The target was a sporulation protein of the YlmC/YmxH family from Eubacteriales: MRFWELSNKDVINCKNGHRLGCVGDLEIDVCKLCITDFYVPTGGKYCGCLGKKSEYKIPVGAVIRIGVDSILVDIDEKKCLVK

The starting binder was a nanobody, numbered sequentially along its chain: QVQLQESGGGLVQTGGSLRLSCKASGRTSGSYDMAWSRQAPGKQREFVASIFVSDGKPYYSGSVKGRFTVSRDNAKETVYLQMNDLKPEDSAVYYCAAWRRVYSGDDYDYETYWGRGTQVTVSS

Here is the predicted structure of the unmutated complex.
């Protein structure tokens, strides 16, 4: 899957159905060559829109599934929010 | 506007069954992704099950796989959670959430809906 395709999916928190936005960036462990976290900027209306005041840092272990239109995650939004 | 309403909760004995409903009020095509979650007192809310429109495939947490079944009835605009072989650790408030994209030309709006929860209590 290309990052462009991933970044066009809506990130949804299963706890409350809240649309968090879209993946804007990745955390990569270059020693293991793996993705460790998704970054989802706040304040964007659509995928690819910028609301760069803050973002969610979502560990990949919190991802439940990646669908055609959405990425379902299970997070505590307050704990994932970074500035 | 579309609103979600959970129902079907209640008190049941260990080994019993309940069927939860998550009904959307208002006219929809029944084309939305859905997830069930639950929260026991003093615990964090946890994922239970999901069903996506794109493939119709259900996904379950390990704790409920084989005992719970999620299904969709588009004609009734309702998503169900059939809970069998219930255990005391299944006692929680069960929440549903639903979401979809609504396309308008080249753009889309995003619709989200959530319920207030329904209590399930499993007695030993």
């Amino acid at each position: 899957m290309r990052f462009w395709e991933l970044s066009n999916k809506d990130v949804i928190n299963c706890k409350n159905g809240h649309r968090l936005g879209c993946v804007g960036d990745l955390e990569i462990d270059v020693c293991k060559l793996c993705i460790t976290d998704f970054y989802v900027p706040t304040g964007g209306k659509y995928c690819g829109c910028l609301g760069k005041k803050s973002e969610y840092k979502i560990p990949v272990g919190a991802v439940i599934r990646i669908g055609v239109d959405s990425i379902l995650v299970d997070i505590d939004e307050k704990k994932c929010l970074v500035k | 506007q579309v609103q979600l309403q959970e129902s079907g909760g209640g008190l049941v004995q260990t080994g019993g069954s309940l069927r939860l409903s998550c009904k959307a009020s208002g006219r929809t095509s029944g084309s939305y992704d859905m997830a069930w979650s639950r929260q026991a007192p003093g615990k964090q809310r946890e994922f239970v099950a999901s069903i996506f429109v794109s493939d119709g495939k259900p996904y379950y947490s390990g704790s409920v796989k084989g005992r719970f079944t999620v299904s969709r009835d588009n004609a009734k605009e309702t998503v169900y959670l059939q809970m069998n072989d219930l255990k005391p650790e299944d006692s929680a408030v069960y929440y549903c959430a639903a979401w979809r994209r609504v396309y308008s030309g080249d753009d889309y709006d995003y619709e989200t809906y959530w319920g207030r929860g329904t209590q399930v209590t499993v007695s030993s």

The site lay mainly on the target's strands, where hydrophobic I12, I64 and L72 were accompanied by charged D10, R19 and R65 and by loop residues C14 and D69. The nanobody met it with all three CDRs and framework residues R45 and F47. All structures and binding effects here come from computation, not experiment.

The first step, D33M in CDR1, was predicted to weaken binding. The aspartate had hydrogen-bonded to the target's S70, a role methionine would fill poorly, although the variant gave no reliable pose to inspect.

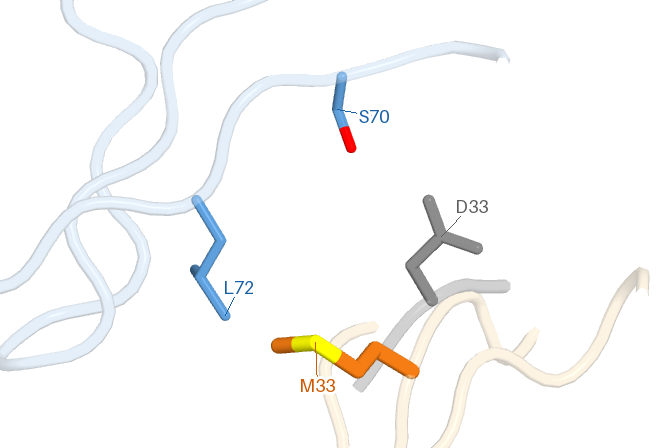
D33M near target S70 and L72, with the old side chain gray, the new one orange and target residues blue. Dashes in these pictures mark polar contacts in a single prediction; the discussion ignores those that don't recur across predictions.

S50D in CDR2 left predicted binding essentially unchanged. Serine had only grazed the target's R65 and L72, whereas aspartate formed a salt bridge with the first and packed against the second. The cost of placing a charge beside leucine may have cancelled the gain. The baseline, the best design so far, remained the starting nanobody.

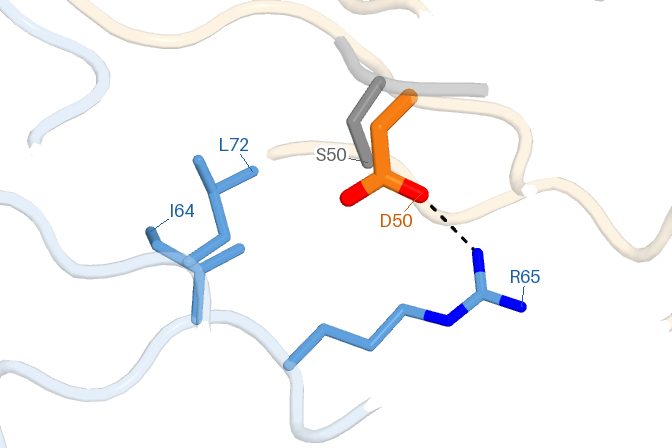
S50D with target I64, R65 and L72.

F52D+D55Y+R101N was also predicted to bind about as well as the baseline, and was not kept. The pose shifted: the binder's CDR2 positions 52 and 55 left target R65, with D52 pairing with target R19 and K45, and Y55 resting on target Y46. In CDR3, N101 lost the arginine's contacts, including its salt bridge to target D10. One set of interactions had apparently been traded for a comparable one.

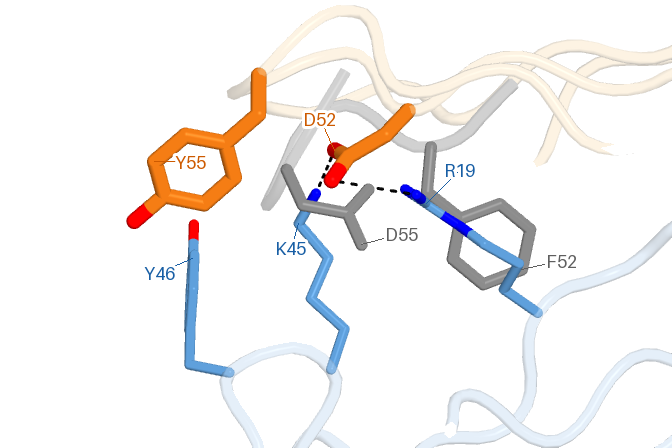
F52D and D55Y with target R19, K45 and Y46, the old binder laid onto the new pose.

D33F+Y110V was predicted to bind worse. It removed the hydrogen bond to target S70 and shortened a CDR3 side chain that had lain across target D10, I12 and R19. With no dependable pose, either loss could have been responsible.

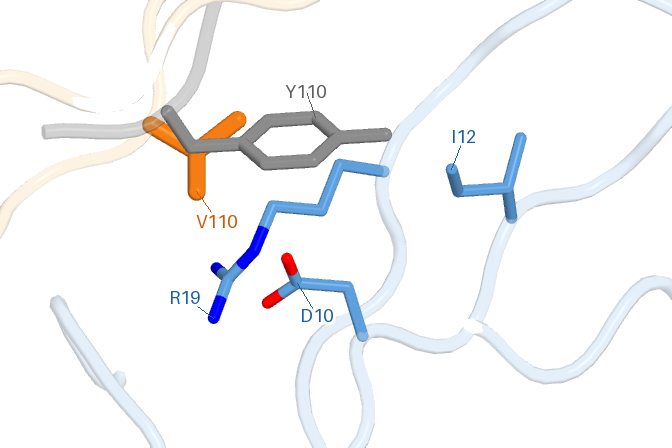
Y110V with target D10, I12 and R19.

D107S+Y110W, both in CDR3, was predicted to strengthen binding and became the baseline. Neither residue at 107 held a steady contact, while W110 covered target D10, I12 and R19 as the tyrosine had. The larger ring may have fitted that surface better, but removing the charge at 107 could also have mattered.

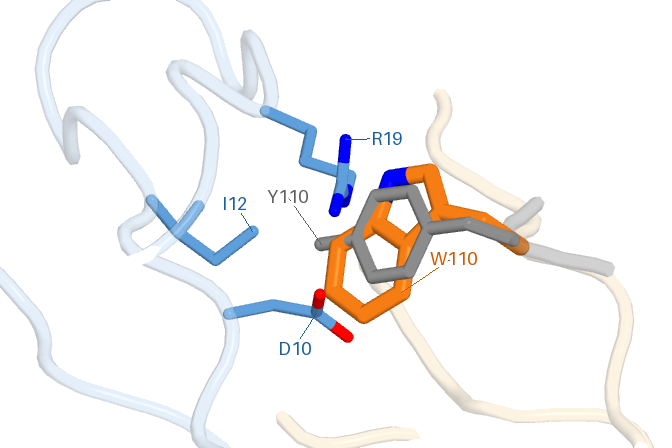
Y110W with target D10, I12 and R19.

Predicted binding weakened sharply with W99L+R101H+Y108Q, which altered three CDR3 contacts at once. The binder's W99 had packed against target I12 and L72 and hydrogen-bonded to S70, R101 had paired with target D10 and D69, and Y108 had hydrogen-bonded to D10. No convincing pose emerged, plausibly because aromatic surface and positive charge were lost together.

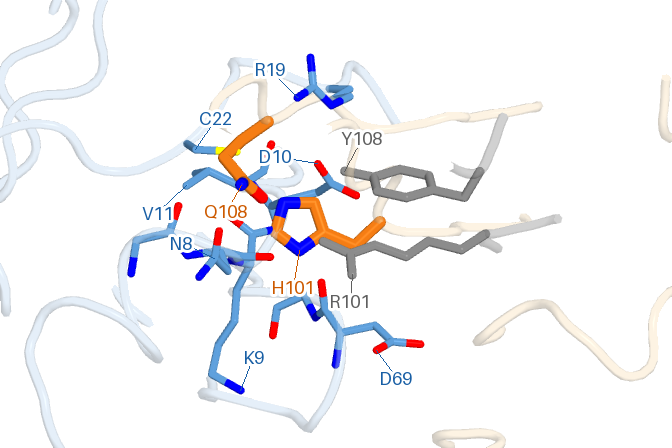
Y108Q and R101H near target D10, R19 and D69, the variant laid onto the earlier pose.

K57E+R101H was likewise predicted to bind far worse, with an uncertain pose. Histidine, shorter and mostly neutral, would struggle to replace arginine between the target's D10 and D69. The binder's K57 in CDR2 had bonded to target R65 through backbone, so the effect of its charge reversal was harder to read.

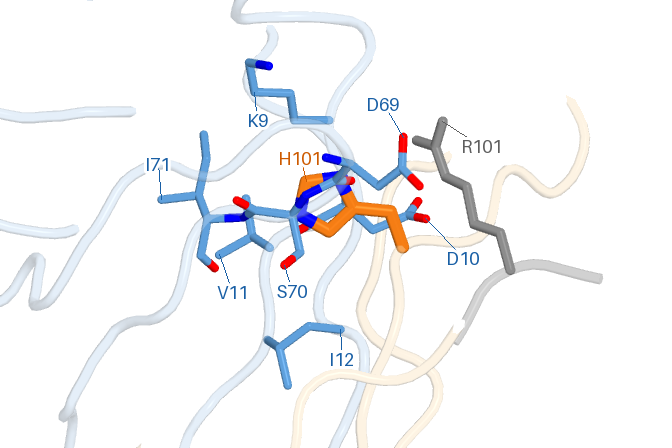
R101H near target D10, D69 and S70, the variant laid onto the earlier pose.

The next step, K57D+W99F, was predicted to weaken binding and again left the pose unresolved. Phenylalanine kept a ring for the target's I12 and L72 but lacked the indole NH to donate to S70. The acid at binder position 57 may have contributed too.

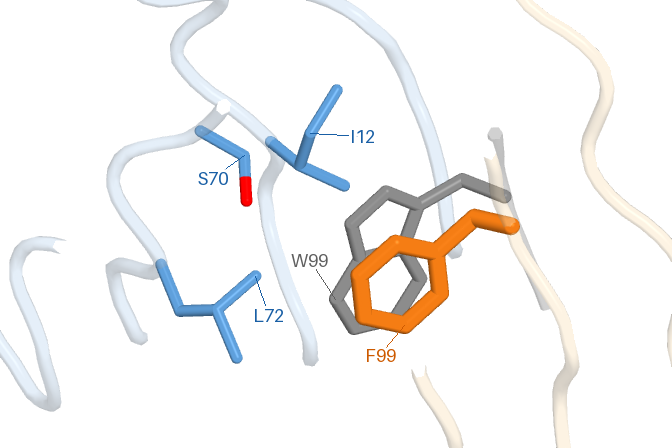
W99F with target I12, S70 and L72.

F52I+Y103M was predicted to bind worse. The binder's F52 had lain against target R65, G67 and L72, while Y103 in CDR3 had merely brushed target D69. Isoleucine may have lost the ring's packing without offering anything in return, but no reliable pose was available to check this.

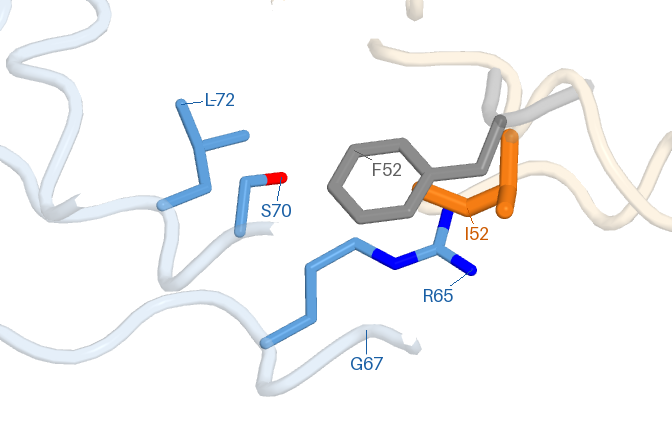
F52I with target R65, G67, S70 and L72, the variant laid onto the earlier pose.

For D33G+Y103R, the prediction was much weaker binding, without a trustworthy pose. In this baseline the binder's D33 and Y103 made only glancing contact with target S70 and D69, respectively, so the contacts did not explain so large a drop.

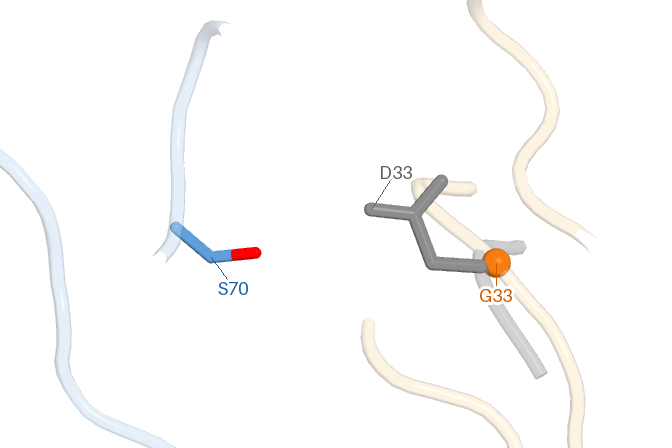
D33G beside target S70.

S50M+R101K+T112W was predicted to bind better and was carried forward. The pose shifted, and the binder's M50 packed against target C14, I64 and L72, where serine had offered little. In CDR3, W112 extended threonine's contact with target G17 to I12 and C14, while K101 kept the salt bridge to target D69 but not D10. The binder's Y108 gained a hydrogen bond to target R19, and its R45 lost some contact with target K15. Fuller hydrophobic coverage was a likely reason for the gain, though no substitution was isolated.

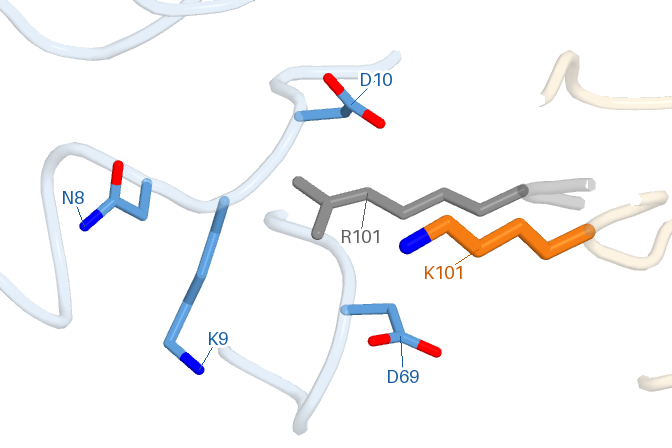
R101K with target N8, K9, D10 and D69.

Y108D+D109N was predicted to weaken binding greatly. The tyrosine had packed against and hydrogen-bonded to both target D10 and R19, whereas the binder's D109 had only skimmed R19. Neither replacement made a steady contact, and the binder's K101 switched from target D69 to D10. Losing the tyrosine seemed the likelier cause.

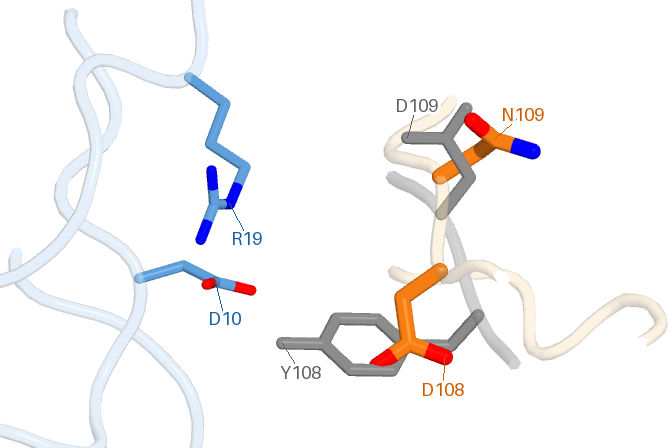
Y108D and D109N with target D10 and R19.

Restoring three starting residues with M50S+W110Y+W112T gave much worse predicted binding and no settled pose. The baseline's M50 and W112 had covered the target's hydrophobic patch, and its W110 had reached target D10, I12, D69 and S70. This supported the value of the three large side chains as a group, and suggested that the binder's K101 and S107 were not enough alone.

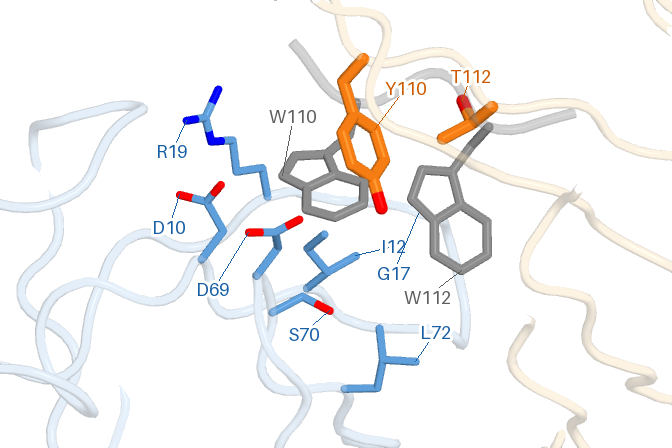
W110Y and W112T near target D10, I12, G17 and L72, the variant laid onto the earlier pose.

Y59Q in CDR2 was predicted to strengthen binding and became the baseline. Tyrosine had packed against target I64 and R65, while glutamine made only slight contact with I64. The contacts did not account for the improvement.

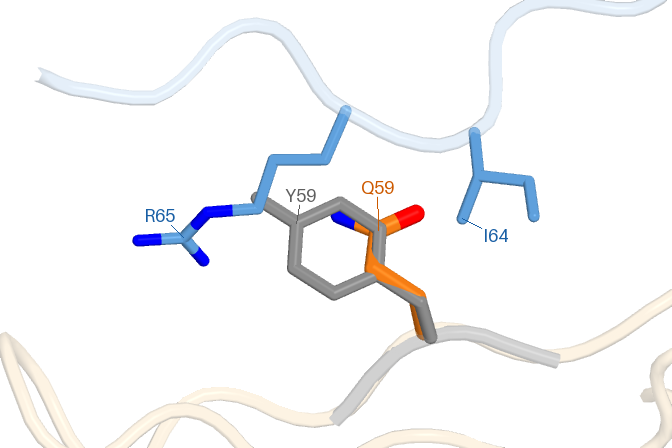
Y59Q with target I64 and R65.

M50F+Y108A was predicted to bind far worse. The binder's F50 touched the same target residues as methionine, C14, I64 and L72, but A108 lost the hold on target D10 and R19. The binder's K101 again moved from target D69 to D10. The resemblance to Y108D+D109N pointed to the missing tyrosine, although a poorer fit of phenylalanine could not be excluded.

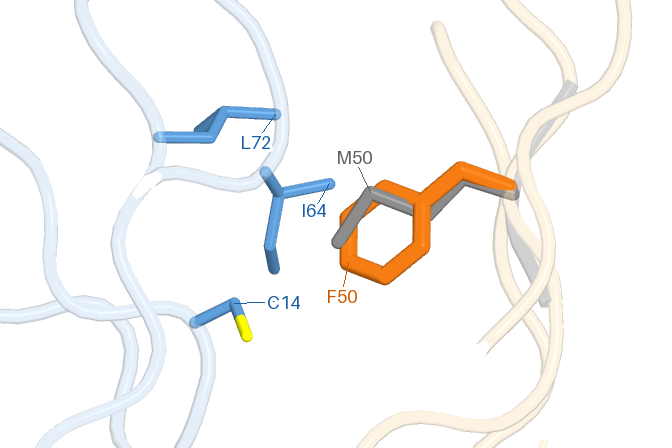
M50F with target C14, I64 and L72.

F52D, this time alone, was predicted to strengthen binding and was kept. Packing against target R65 and L72 gave way to a salt bridge with R65, and the binder's D33 formed another to the same arginine. The binder's M50 moved from target C14 and L72 toward R65, its F47 picked up C14, and its S54 lost a hydrogen bond to R65. Two carboxylates apparently suited the arginine better than the ring had. In the earlier combination and its different pose, D52 had found other partners.

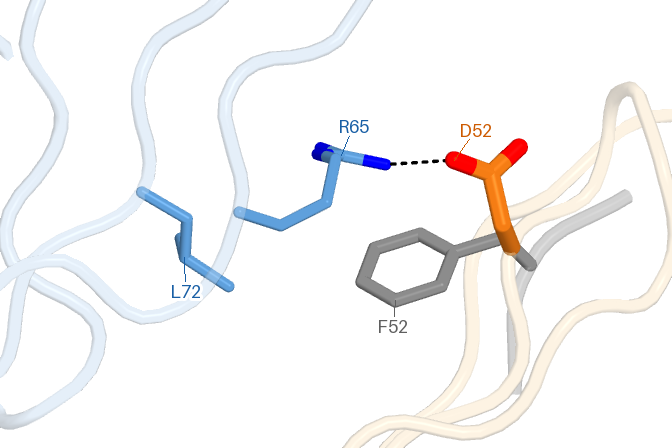
F52D with target R65 and L72.

The best design carried S50M+F52D+Y59Q+R101K+D107S+Y110W+T112W and was predicted to bind far better than the start, with a confidently modelled interface: QVQLQESGGGLVQTGGSLRLSCKASGRTSGSYDMAWSRQAPGKQREFVAMIDVSDGKPQYSGSVKGRFTVSRDNAKETVYLQMNDLKPEDSAVYYCAAWRKVYSGDSYDWEWYWGRGTQVTVSS

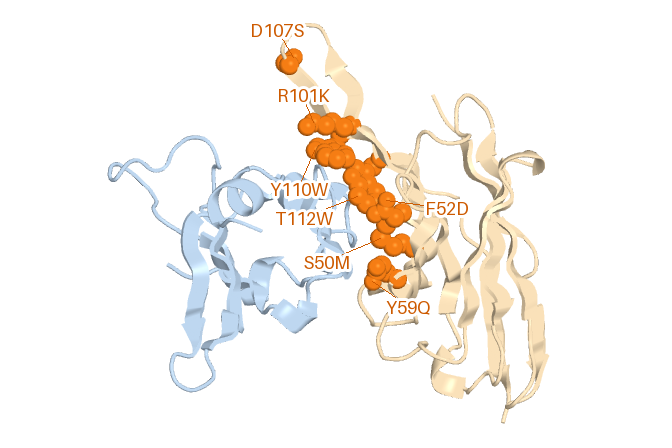
The final complex, with the target pale blue, the binder pale orange and side chains that differ from the start as orange spheres.

For this target, the predictions favored large nonpolar side chains over I12, C14, I64 and L72, supplied by the binder's F47, M50, W99, W110 and W112. At the target's D10 and R19 they favored aromatics that could also hydrogen-bond, namely Y108 and W110. They also favored complementary charges, with the binder's D33 and D52 facing target R65 and its K101 facing target D69. Binder position 59 did better as glutamine than tyrosine, for unclear reasons. The framework completed the interface, with Q44 on target D76, R45 on K15 and W114 on K15 and N16.

The substitutions to avoid were those that shrank the binder's aromatics at 99, 108 or 110, removed its D33, or put histidine at 101 or an acid at 57. Most of these were tried only in combination, so their individual costs to predicted binding remained uncertain.